Shaping an antibody Fv to the surface of the ribonuclease VapC

The site on the bacterial ribonuclease VapC posed a problem of mixed chemistry. Its helices set hydrophobic side chains among charged ones, while neighboring loops exposed backbone groups that gave up water on burial and needed new partners. An antibody Fv had to cover the former and satisfy the latter with the same set of loops.

Target sequence: MAFLFDTDAVSEALKRRPEPAYLEWLARVPRDEQYASAVTIGEMYRGAFRTDDRRHLVNIEERVLTTITVLPYDTAVARVYGDLHAQLGASNSLIADADLQIAATAVHHGLRLVTGNLKHFARVPGLLVERILAAVKTRP

Starting Fv: VH: QVQLQQSGAELVKPGASVKLSCKASGYTLTSDDMNWVRQRPEQGLEWIGWINAKYGNIQYNEKFKGKATLTTDTSSSTAYMQLSRLTSEDSAVYFCARTRLPNMKTYWGQGTLVTVSA VL: DIVMTQSPATLSVTPGDRVSLSCRASQSVEDGVHWYQQKSHESPRLLIKYATTRASGIPSRFSGSGSGSDFTLSINSVEPEDVGVYYCQNGLFGPPTFGAGTKLELK

Modelled complex:
């Protein structure tokens, strides 16, 4: 089973104290089944360049880009995005564009999206969702 | 008016397979997911899985992996569920339903009774 | 999987009664609970989405409340046509799971 990690899922692995259950699960996922969208990488770079903290930039370039396969936002994915946007717009249930672009990447490639934000993504047609990250955040 | 019309009742022997159908009519086909739900006598509702005909993605409840196989035929607007290696515990009414988009009307088929009898 | 526990199993009522049906999730599901009505020999019908939002065409006597792990479906004046089984569903976290149902019947 191959996975697409959203921005929160990628960022969780970089924290000083990541959720242990998430790390244990992640250790069982083969590296060649771990993907991220170029949109996620763009969000991470945006965050890194808003501050003078070089550690964020180093984490992206030396830890993330060396371990995860980044999928491009190409015209095939863009077509899926436009279709999903129209469907969600018609049902008054749009989500943020970056999130929908990430979702479109997962839908197009048949990948399971790893996200902590299940409510936003639960409404996206055709999207497979992995709940491990959301489950660790909602533990009693 | 939207309708999901399901195939007729099935009476089958243990070990057999059956293929149930769910035909959509009276609406513009969207890329929304087609869900399948089992209702055993006195045990309530169980989600089996969904299939998206447009994107080809499928999600199964782990309990039904290997038991259920979901397919579609977009030319006839029909979704299918094949149930394999049937036992008496598979005797139930099986529904198809479209429910994922939040502000769209929810549509359920009328259900198909499957009876597995030795 | 998240277990949805409904109570009571059966509720006997007189038309006009105000009733409340309870649903408890084994862990927080935020507002991700849906309510369905199933009348005898019919398919389920969606009543409430996301704990509180009535589905299209559902009478105003039906309302939902709750969040987290405790949810309630209320019928403020039961009508004879409301007889049936009511299911809550976790529609957000993990596989969609249903409660065992509450049977609403007339005295």
């Amino acid at each position: 089973m191959a996975f697409l990690f959203d921005t929160d899922a990628v960022s969780e692995a970089l924290k000083r104290r990541p959720e242990p259950a998430y790390l244990e699960w992640l250790a069982r996922v083969p590296r060649d089944e771990q993907y991220a969208s170029a949109v996620t990488i763009g969000e991470m770079y945006r965050g890194a360049f808003r501050t003078d903290d070089r550690r964020h930039l180093v984490n992206i370039e030396e830890r993330v880009l060396t371990t995860i396969t980044v999928l491009p936002y190409d015209t095939a994915v863009a077509r899926v995005y436009g279709d999903l946007h129209a469907q969600l717009g018609a049902s008054n249930s749009l989500i943020a564009d970056a999130d929908l672009q990430i979702a479109a990447t997962a839908v197009h490639h048949g990948l399971r999206l790893v996200t902590g934000n299940l409510k936003h993504f639960a409404r996206v047609p055709g999207l497979l969702v992995e709940r491990i990250l959301a489950a660790v955040k909602t533990r009693p | 008016q939207v309708q999901l019309q399901q195939s007729g009742a099935e009476l089958v022997k243990p070990g057999a397979s059956v293929k149930l159908s769910c035909k959509a009519s009276g609406y513009t086909l969207t890329s929304d997911d087609m869900n399948w739900v089992r209702q055993r006598p006195e045990q309530g509702l169980e989600w089996i899985g969904w299939i998206n005909a447009k994107y080809g993605n499928i999600q199964y409840n782990e309990k039904f992996k290997g038991k259920a196989t979901l397919t579609t035929d977009t030319s006839s607007s029909t979704a299918y569920m094949q149930l394999s290696r049937l036992t008496s515990e598979d005797s139930a009414v099986y529904f198809c339903a479209r429910t994922r988009l939040p502000n769209m009307k929810t549509y359920w088929g009328q259900g198909t009774l499957v009876t597995v009898s030795a | 999987d998240i277990v949805m526990t409904q109570s009571p199993a059966t509720l006997s009522v007189t038309p006009g009664d105000r009733v409340s049906l309870s649903c408890r999730a084994s862990q927080s599901v935020e507002d991700g609970v849906h309510w369905y009505q199933q009348k005898s020999h019919e398919s389920p019908r969606l009543l409430i989405k996301y704990a509180t939002t009535r589905a299209s065409g559902i009478p105003s006597r039906f309302s939902g409340s709750g969040s987290g792990s405790d949810f309630t479906l209320s019928i403020n004046s039961v009508e004879p046509e409301d007889v049936g089984v009511y299911y809550c569903q976790n529609g957000l976290f993990g596989p969609p799971t249903f409660g065992a149902g509450t049977k609403l019947e007339l005295k």

All structures and binding effects described here were computed, and none was measured. Residues are numbered sequentially along each chain, not by an antibody scheme. Antibody residues are labeled heavy or light, and all others belong to the target.

In the starting model, heavy CDR-H2 lay against Val80, Asp83, Leu84 and the Gly126 to Leu128 loop. Heavy CDR-H3 reached Ser91, Ser93 and Ala122 to Leu127, and the light chain met Leu118 and Lys119. Each design was made from, and compared with, the best one so far, called the reference, which was initially the starting Fv.

1. Heavy K54R/L101P sharply reduced predicted binding. In the reference, heavy Lys54 formed a salt bridge with Asp83, and heavy Leu101 rested on Pro125. The mutant could not be placed reliably, so its contacts were unknown. Arginine preserved the charge in a different shape, while proline removed a backbone NH and constrained CDR-H3. Either could have been responsible.

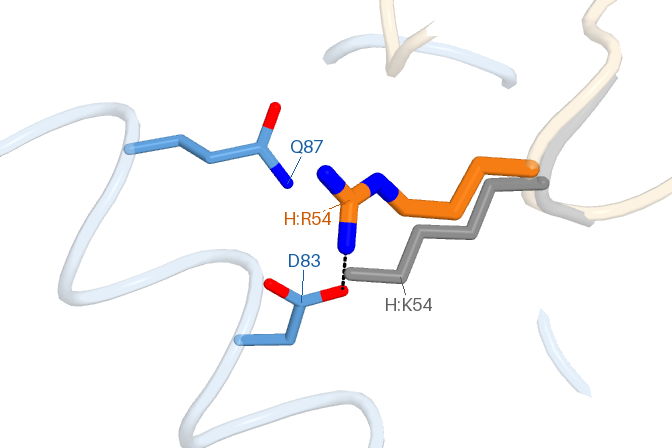
Heavy K54R is shown near target Asp83 and Gln87, with the old side chain gray, the new one orange and target residues blue. Throughout, dashed lines are the polar contacts of just the one model drawn; only those that persist from model to model count as bonds in the text.

2. With heavy S31G/P102V, predicted binding was essentially unchanged. Heavy Ser31 had hydrogen-bonded to Gln87, which glycine only grazed. Heavy Pro102 had packed against Ser93 and Arg123, whereas valine merely brushed Ala90 and Ser91. Heavy Arg100 also lost its hold on Ala122 and Val124. The contacts did not explain why these losses cost so little, and the reference was kept.

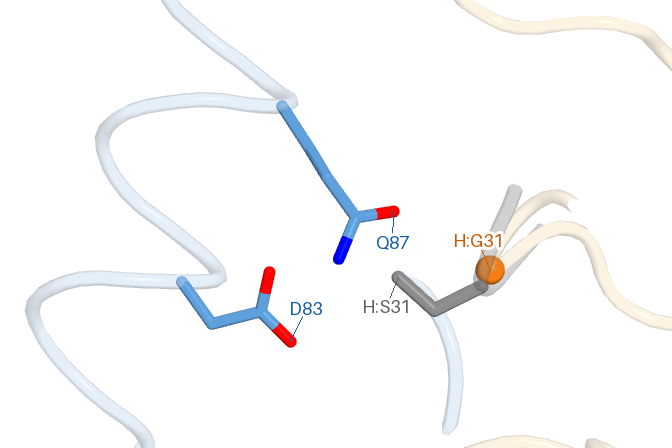
Heavy S31G is shown with target Asp83 and Gln87.

3. Heavy R100K with light F93Q underperformed badly in silico. Heavy Arg100 had hydrogen-bonded to the backbone of Ala122, Val124 and Leu127, and light Phe93 had packed on Leu118 and Thr138. No dependable complex emerged. Lysine lacks the broad guanidinium group that can span several carbonyls, and glutamine offers a leucine little nonpolar surface, so both mutations were plausible liabilities.

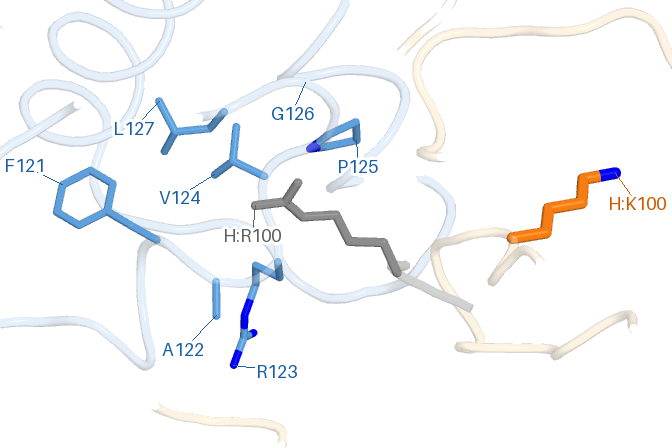
Heavy R100K, overlaid on the reference pose, is shown with target Phe121 through Leu127.

4. Predicted binding was improved by heavy S31N with light Q27G. Heavy Asn31 bonded to Gln87 through its own backbone and added packing on Pro125. Light Gln27 had only skimmed Arg131, and glycine made no lasting contact. Elsewhere, heavy Leu101 gained a backbone hydrogen bond to Gln87 and contact with Arg123, and heavy Pro102 reached Leu88. Heavy Tyr55 gave up Leu84 and Gln87, and heavy Arg100 lost its bond to Ala122. Closer seating of CDR-H3 may have outweighed these losses. The design became the reference.

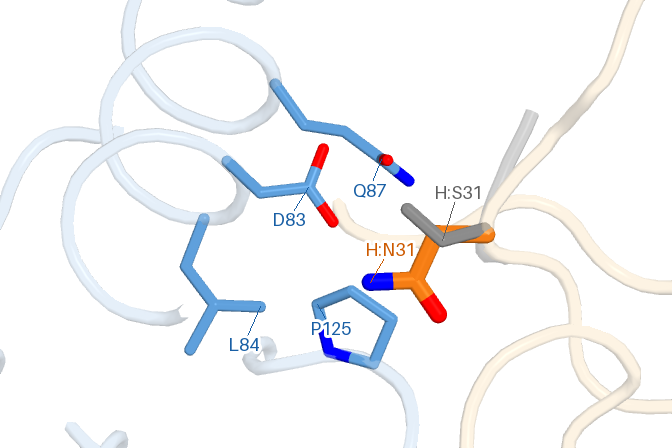
Heavy S31N is shown among target Asp83, Leu84, Gln87 and Pro125.

5. The modelled interaction grew stronger with light Y50W/F93V. Light Tyr50 had lain against Arg123, whereas tryptophan covered Lys119 and Ala122, where its larger ring probably suited the lysine's aliphatic stem and the alanine's methyl group. Light Val93 kept the contact that phenylalanine had by then made with Arg131, but left Leu118. A large aromatic ring thus seemed dispensable at light 93. Both mutations were carried forward.

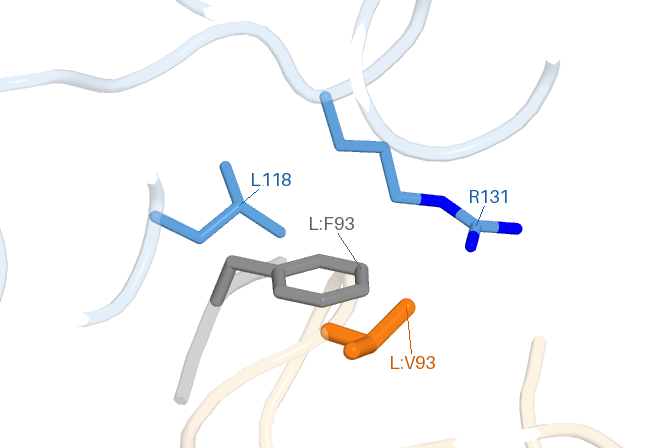
Light F93V is shown near target Leu118 and Arg131, with the earlier antibody overlaid on the new pose.

6. Heavy I58K with light L92G was expected to hurt binding severely. Heavy Ile58 had made only marginal contact with Leu128, but light Leu92 had packed on Leu118 and Lys119. The mutant's position on the target was uncertain. Glycine would have stripped away that hydrophobic cover and loosened CDR-L3, although the new charge in CDR-H2 might also have contributed.

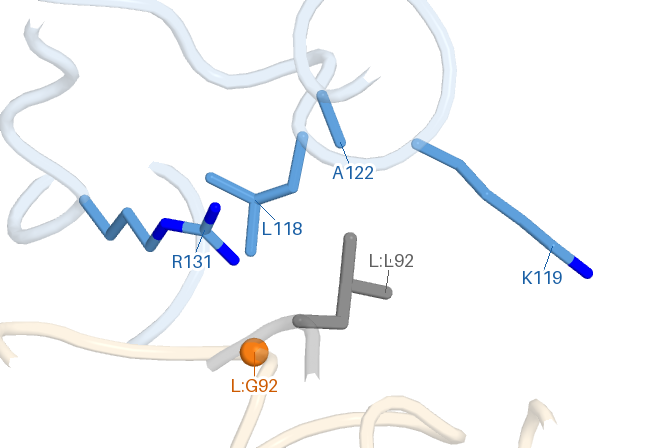
Light L92G is shown with target Leu118, Lys119, Ala122 and Arg131.

7. Heavy N31Q/L101Y made the modelled interaction much weaker. Heavy Gln31, a methylene longer than asparagine, scarcely reached Gln87 and lost Pro125. Heavy Tyr101 retained Arg123 but lost both Pro125 and the backbone bond to Gln87. Heavy Pro102 also left Leu88 and Arg123, and light Trp50 left Ala122. The larger side chains may together have prevented the close approach that backbone hydrogen bonds require.

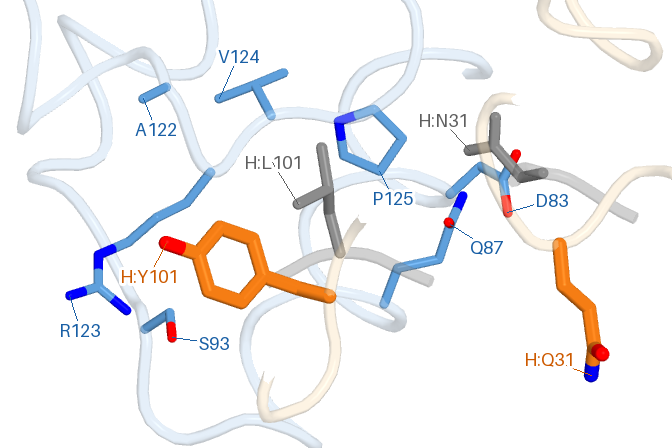
Heavy L101Y and N31Q are shown with target residues including Gln87, Arg123 and Pro125.

8. For heavy N57Q/I58V, predicted binding fell steeply. Heavy Asn57 had bridged the backbone of Val107 and Gly126, while heavy Ile58 sat at the fringe of Leu128. The model gave no trustworthy arrangement for the mutant. Because backbone partners cannot move as freely as side chains, lengthening the amide was a likely cause, though an effect of valine on the loop could not be excluded.

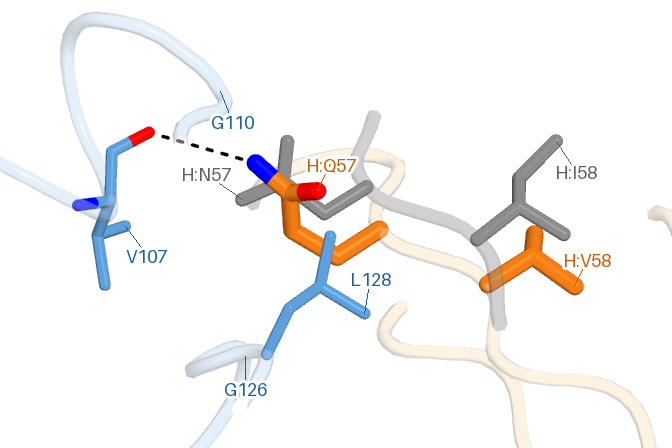
Heavy N57Q and I58V are shown with target Val107, Gly110, Gly126 and Leu128.

9. Heavy D33G with light G94N fell far short of the reference in silico. Heavy Asp33 had hydrogen-bonded to the backbone of Gly126, and light Gly94 had lain just within reach of Arg131. No clear binding mode was found. Removing the carboxylate may have left the target backbone unsatisfied, while asparagine may have disturbed a CDR-L3 turn suited to glycine.

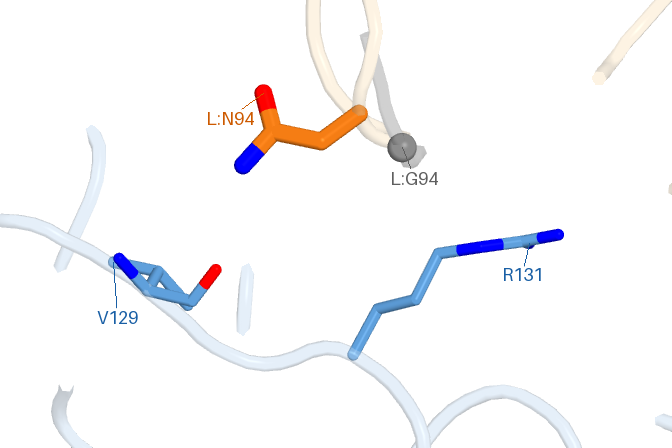
Light G94N, superimposed on the reference pose, is shown near target Val129 and Arg131.

10. Heavy D33E/N57Y likewise brought a large reduction in predicted binding. Both original residues had bonded to the backbone of Gly126, heavy Asn57 also to that of Val107, and the mutant could not be docked with confidence. Glutamate kept the charge but extended it, and tyrosine replaced a small amide with a bulky ring. The result suggested that reach mattered here as well as polarity.

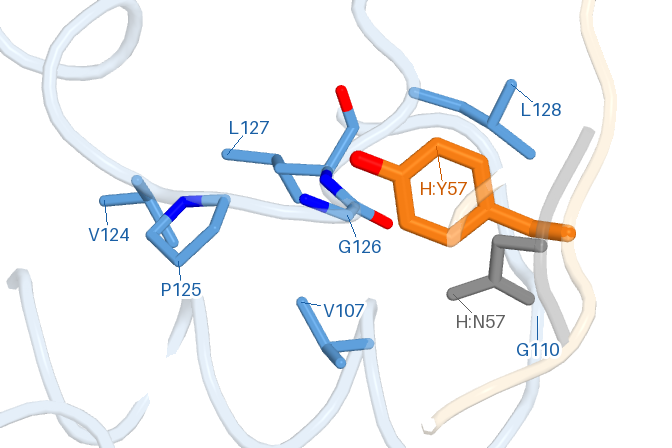
Heavy N57Y, placed on the reference pose, is shown with target Val107, Gly110 and Val124 through Leu128.

11. The modelled interaction weakened greatly with heavy N57H/N103Q. Yet heavy His57 preserved the backbone bonds to Val107 and Gly126 and added packing on Val107 and Gly110. Heavy Gln103 packed on Ser91, which asparagine had only skirted in the reference. The sole loss was between light Val93 and Arg131. These contacts did not account for so large a decline.

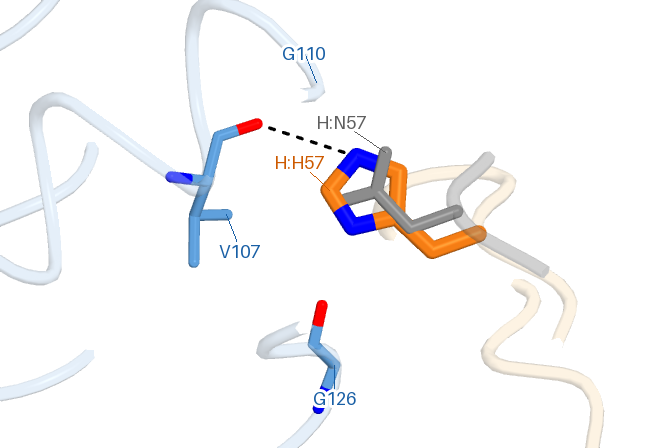
Heavy N57H is shown with target Val107, Gly110 and Gly126.

12. Heavy T99V with light P96Y outperformed the reference by a wide margin in silico. Neither position touched the target steadily, before or after mutation. Instead, light Asp31 gained a salt bridge with Arg123, light Trp50 packed on the same arginine, and light Val93 reached Val129. Light Trp50 and light Leu92 both left Lys119. The mutations probably acted indirectly, perhaps by repacking the bases of the CDR3 loops and shifting the light chain. Their separate shares were unknown, and both entered the new reference.

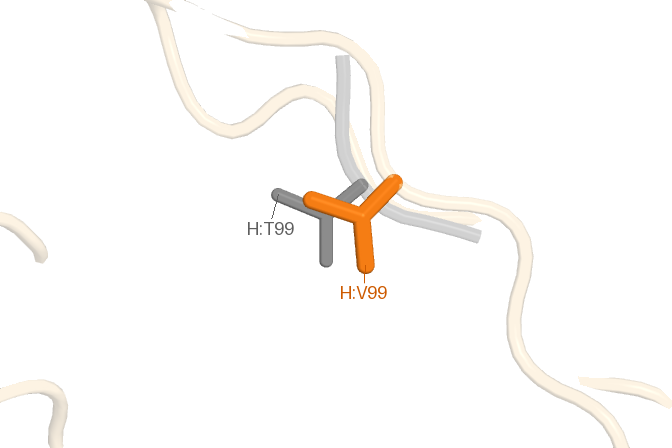
Heavy T99V is shown with no target residue close enough to be drawn.

13. Heavy N52S with light V93K strongly reduced predicted binding. Heavy Asn52 had packed against Gly126, and light Val93 against Val129 and Arg131. The new complex was too uncertain to interpret. Serine may have left a gap over the glycine, and lysine would have brought positive charge toward an arginine. Together with design 3, this hinted that light 93 preferred a nonpolar residue.

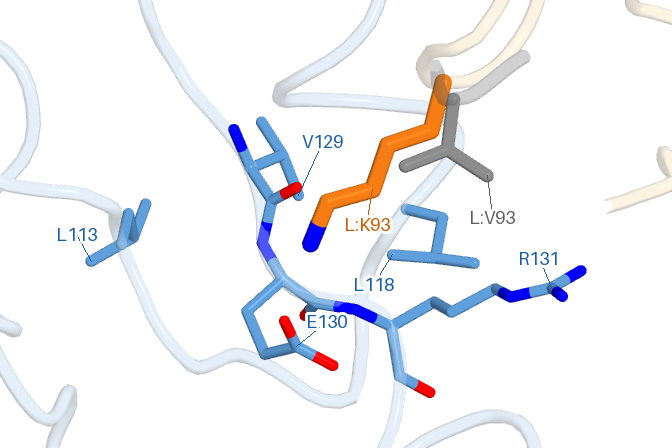
Light V93K, overlaid on the reference pose, is shown with target residues including Leu118, Val129 and Arg131.

14. Heavy P102L with light D31W was expected to hurt considerably. Heavy Leu102 kept proline's contacts with Leu88, Ser91 and Arg123 but lost Ser93. Light Trp31 still packed on Lys119, but could not replace the aspartate's salt bridges to Lys119 and Arg123. Heavy Asn31 and heavy Leu101 lost their backbone bonds to Gln87, and the latter also left Pro125. A new backbone bond from light Ser28 to Arg131 did not compensate. Lost charge pairing and a displaced CDR-H3 were both plausible causes.

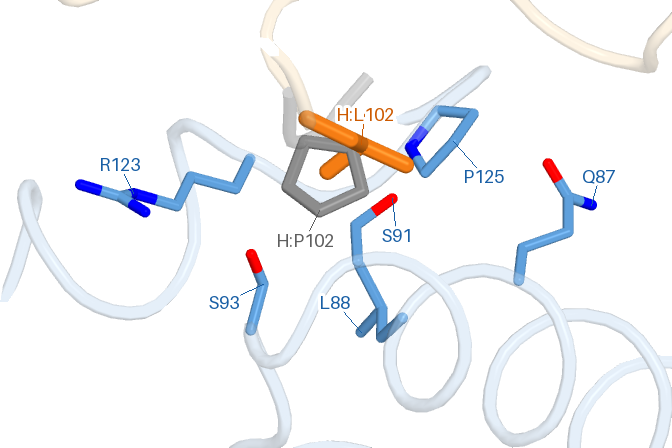
Heavy P102L is shown with target residues including Leu88, Ser91, Ser93 and Arg123.

15. Predicted binding dropped far below the reference with heavy D33G/L101Y. The mutations altered the partner of the Gly126 backbone and the residue linking Gln87, Arg123 and Pro125, and the model settled on no credible pose. Each had already appeared in a poor design, which strengthened the suspicion against both without isolating either.

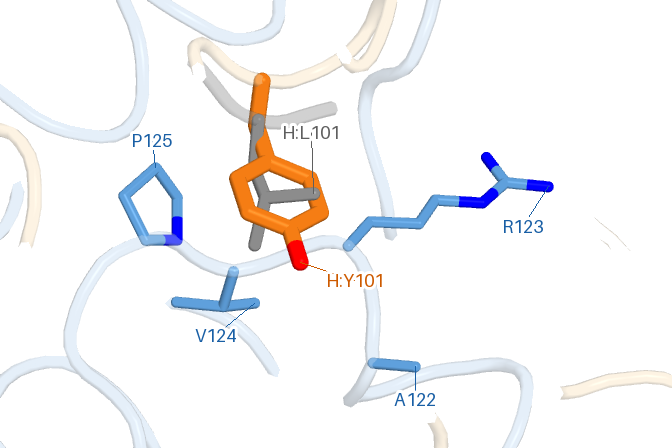
Heavy L101Y is shown with target Ala122, Arg123, Val124 and Pro125.

16. Heavy N31L/W50M gave a weaker modelled interaction. Heavy Leu31 packed on Asp83, Leu84, Gln87 and Pro125 but lost the backbone bond to Gln87. Heavy Trp50 had covered Gly126, Leu127 and Leu128, whereas methionine only glanced off Leu128. Heavy Asp33 lost its bond to Gly126, and heavy Gln59 left Leu128. Heavy Asn103 gained a hydrogen bond to Ser91, and light Val93 reached Leu118, but these gains apparently could not replace the flat indole and the lost bonds.

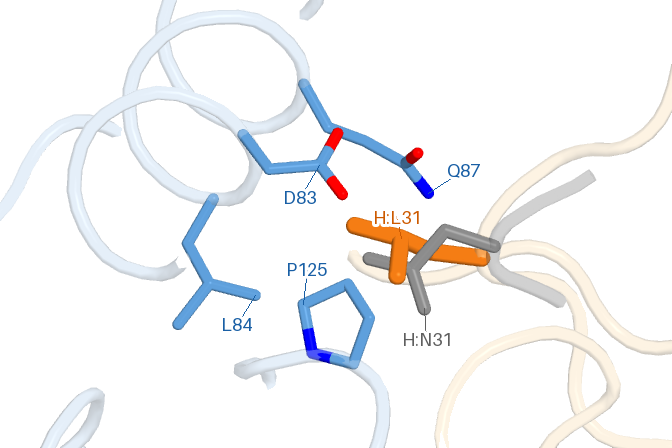
Heavy N31L is shown with target Asp83, Leu84, Gln87 and Pro125.

Design 12 was the best overall, with a confidently modelled interface and predicted binding far above that of the starting Fv. It carried heavy S31N/T99V and light Q27G/Y50W/F93V/P96Y.

Final Fv: VH: QVQLQQSGAELVKPGASVKLSCKASGYTLTNDDMNWVRQRPEQGLEWIGWINAKYGNIQYNEKFKGKATLTTDTSSSTAYMQLSRLTSEDSAVYFCARVRLPNMKTYWGQGTLVTVSA VL: DIVMTQSPATLSVTPGDRVSLSCRASGSVEDGVHWYQQKSHESPRLLIKWATTRASGIPSRFSGSGSGSDFTLSINSVEPEDVGVYYCQNGLVGPYTFGAGTKLELK

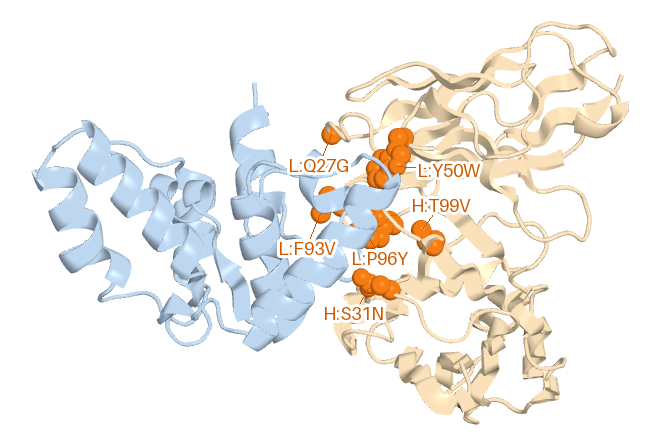
The final complex is shown with the target pale blue, the antibody pale orange and the side chains that differ from the start as orange spheres.

Because mutations came in pairs, the preferences at single positions remained inferences. Around the Gly126 loop, the predictions favored short polar residues, heavy Asp33, Asn52 and Asn57, beside the broad ring of heavy Trp50. Heavy Lys54 and Tyr55 engaged Asp83, with the tyrosine also covering Val80 and Val107. Compact heavy Asn31 and aliphatic heavy Leu101 presented their backbones to Gln87 and packed on Pro125, while heavy Pro102 fitted against Leu88, Ser91, Ser93 and Arg123. Heavy Arg100 was retained, although it was no longer among the final contacts.

On the light chain, the predictions favored acidic Asp31 facing Lys119 and Arg123, aromatic Trp50 over Ala122 and Arg123, and nonpolar Leu92 and Val93 against Leu118, Val129 and Arg131. Behind the interface, they favored heavy Val99 together with light Tyr96. They disfavored designs that removed or enlarged the partners of the target backbone, put proline or tyrosine at heavy 101, gave up the light-chain carboxylate, or placed a polar or positive side chain at light 93.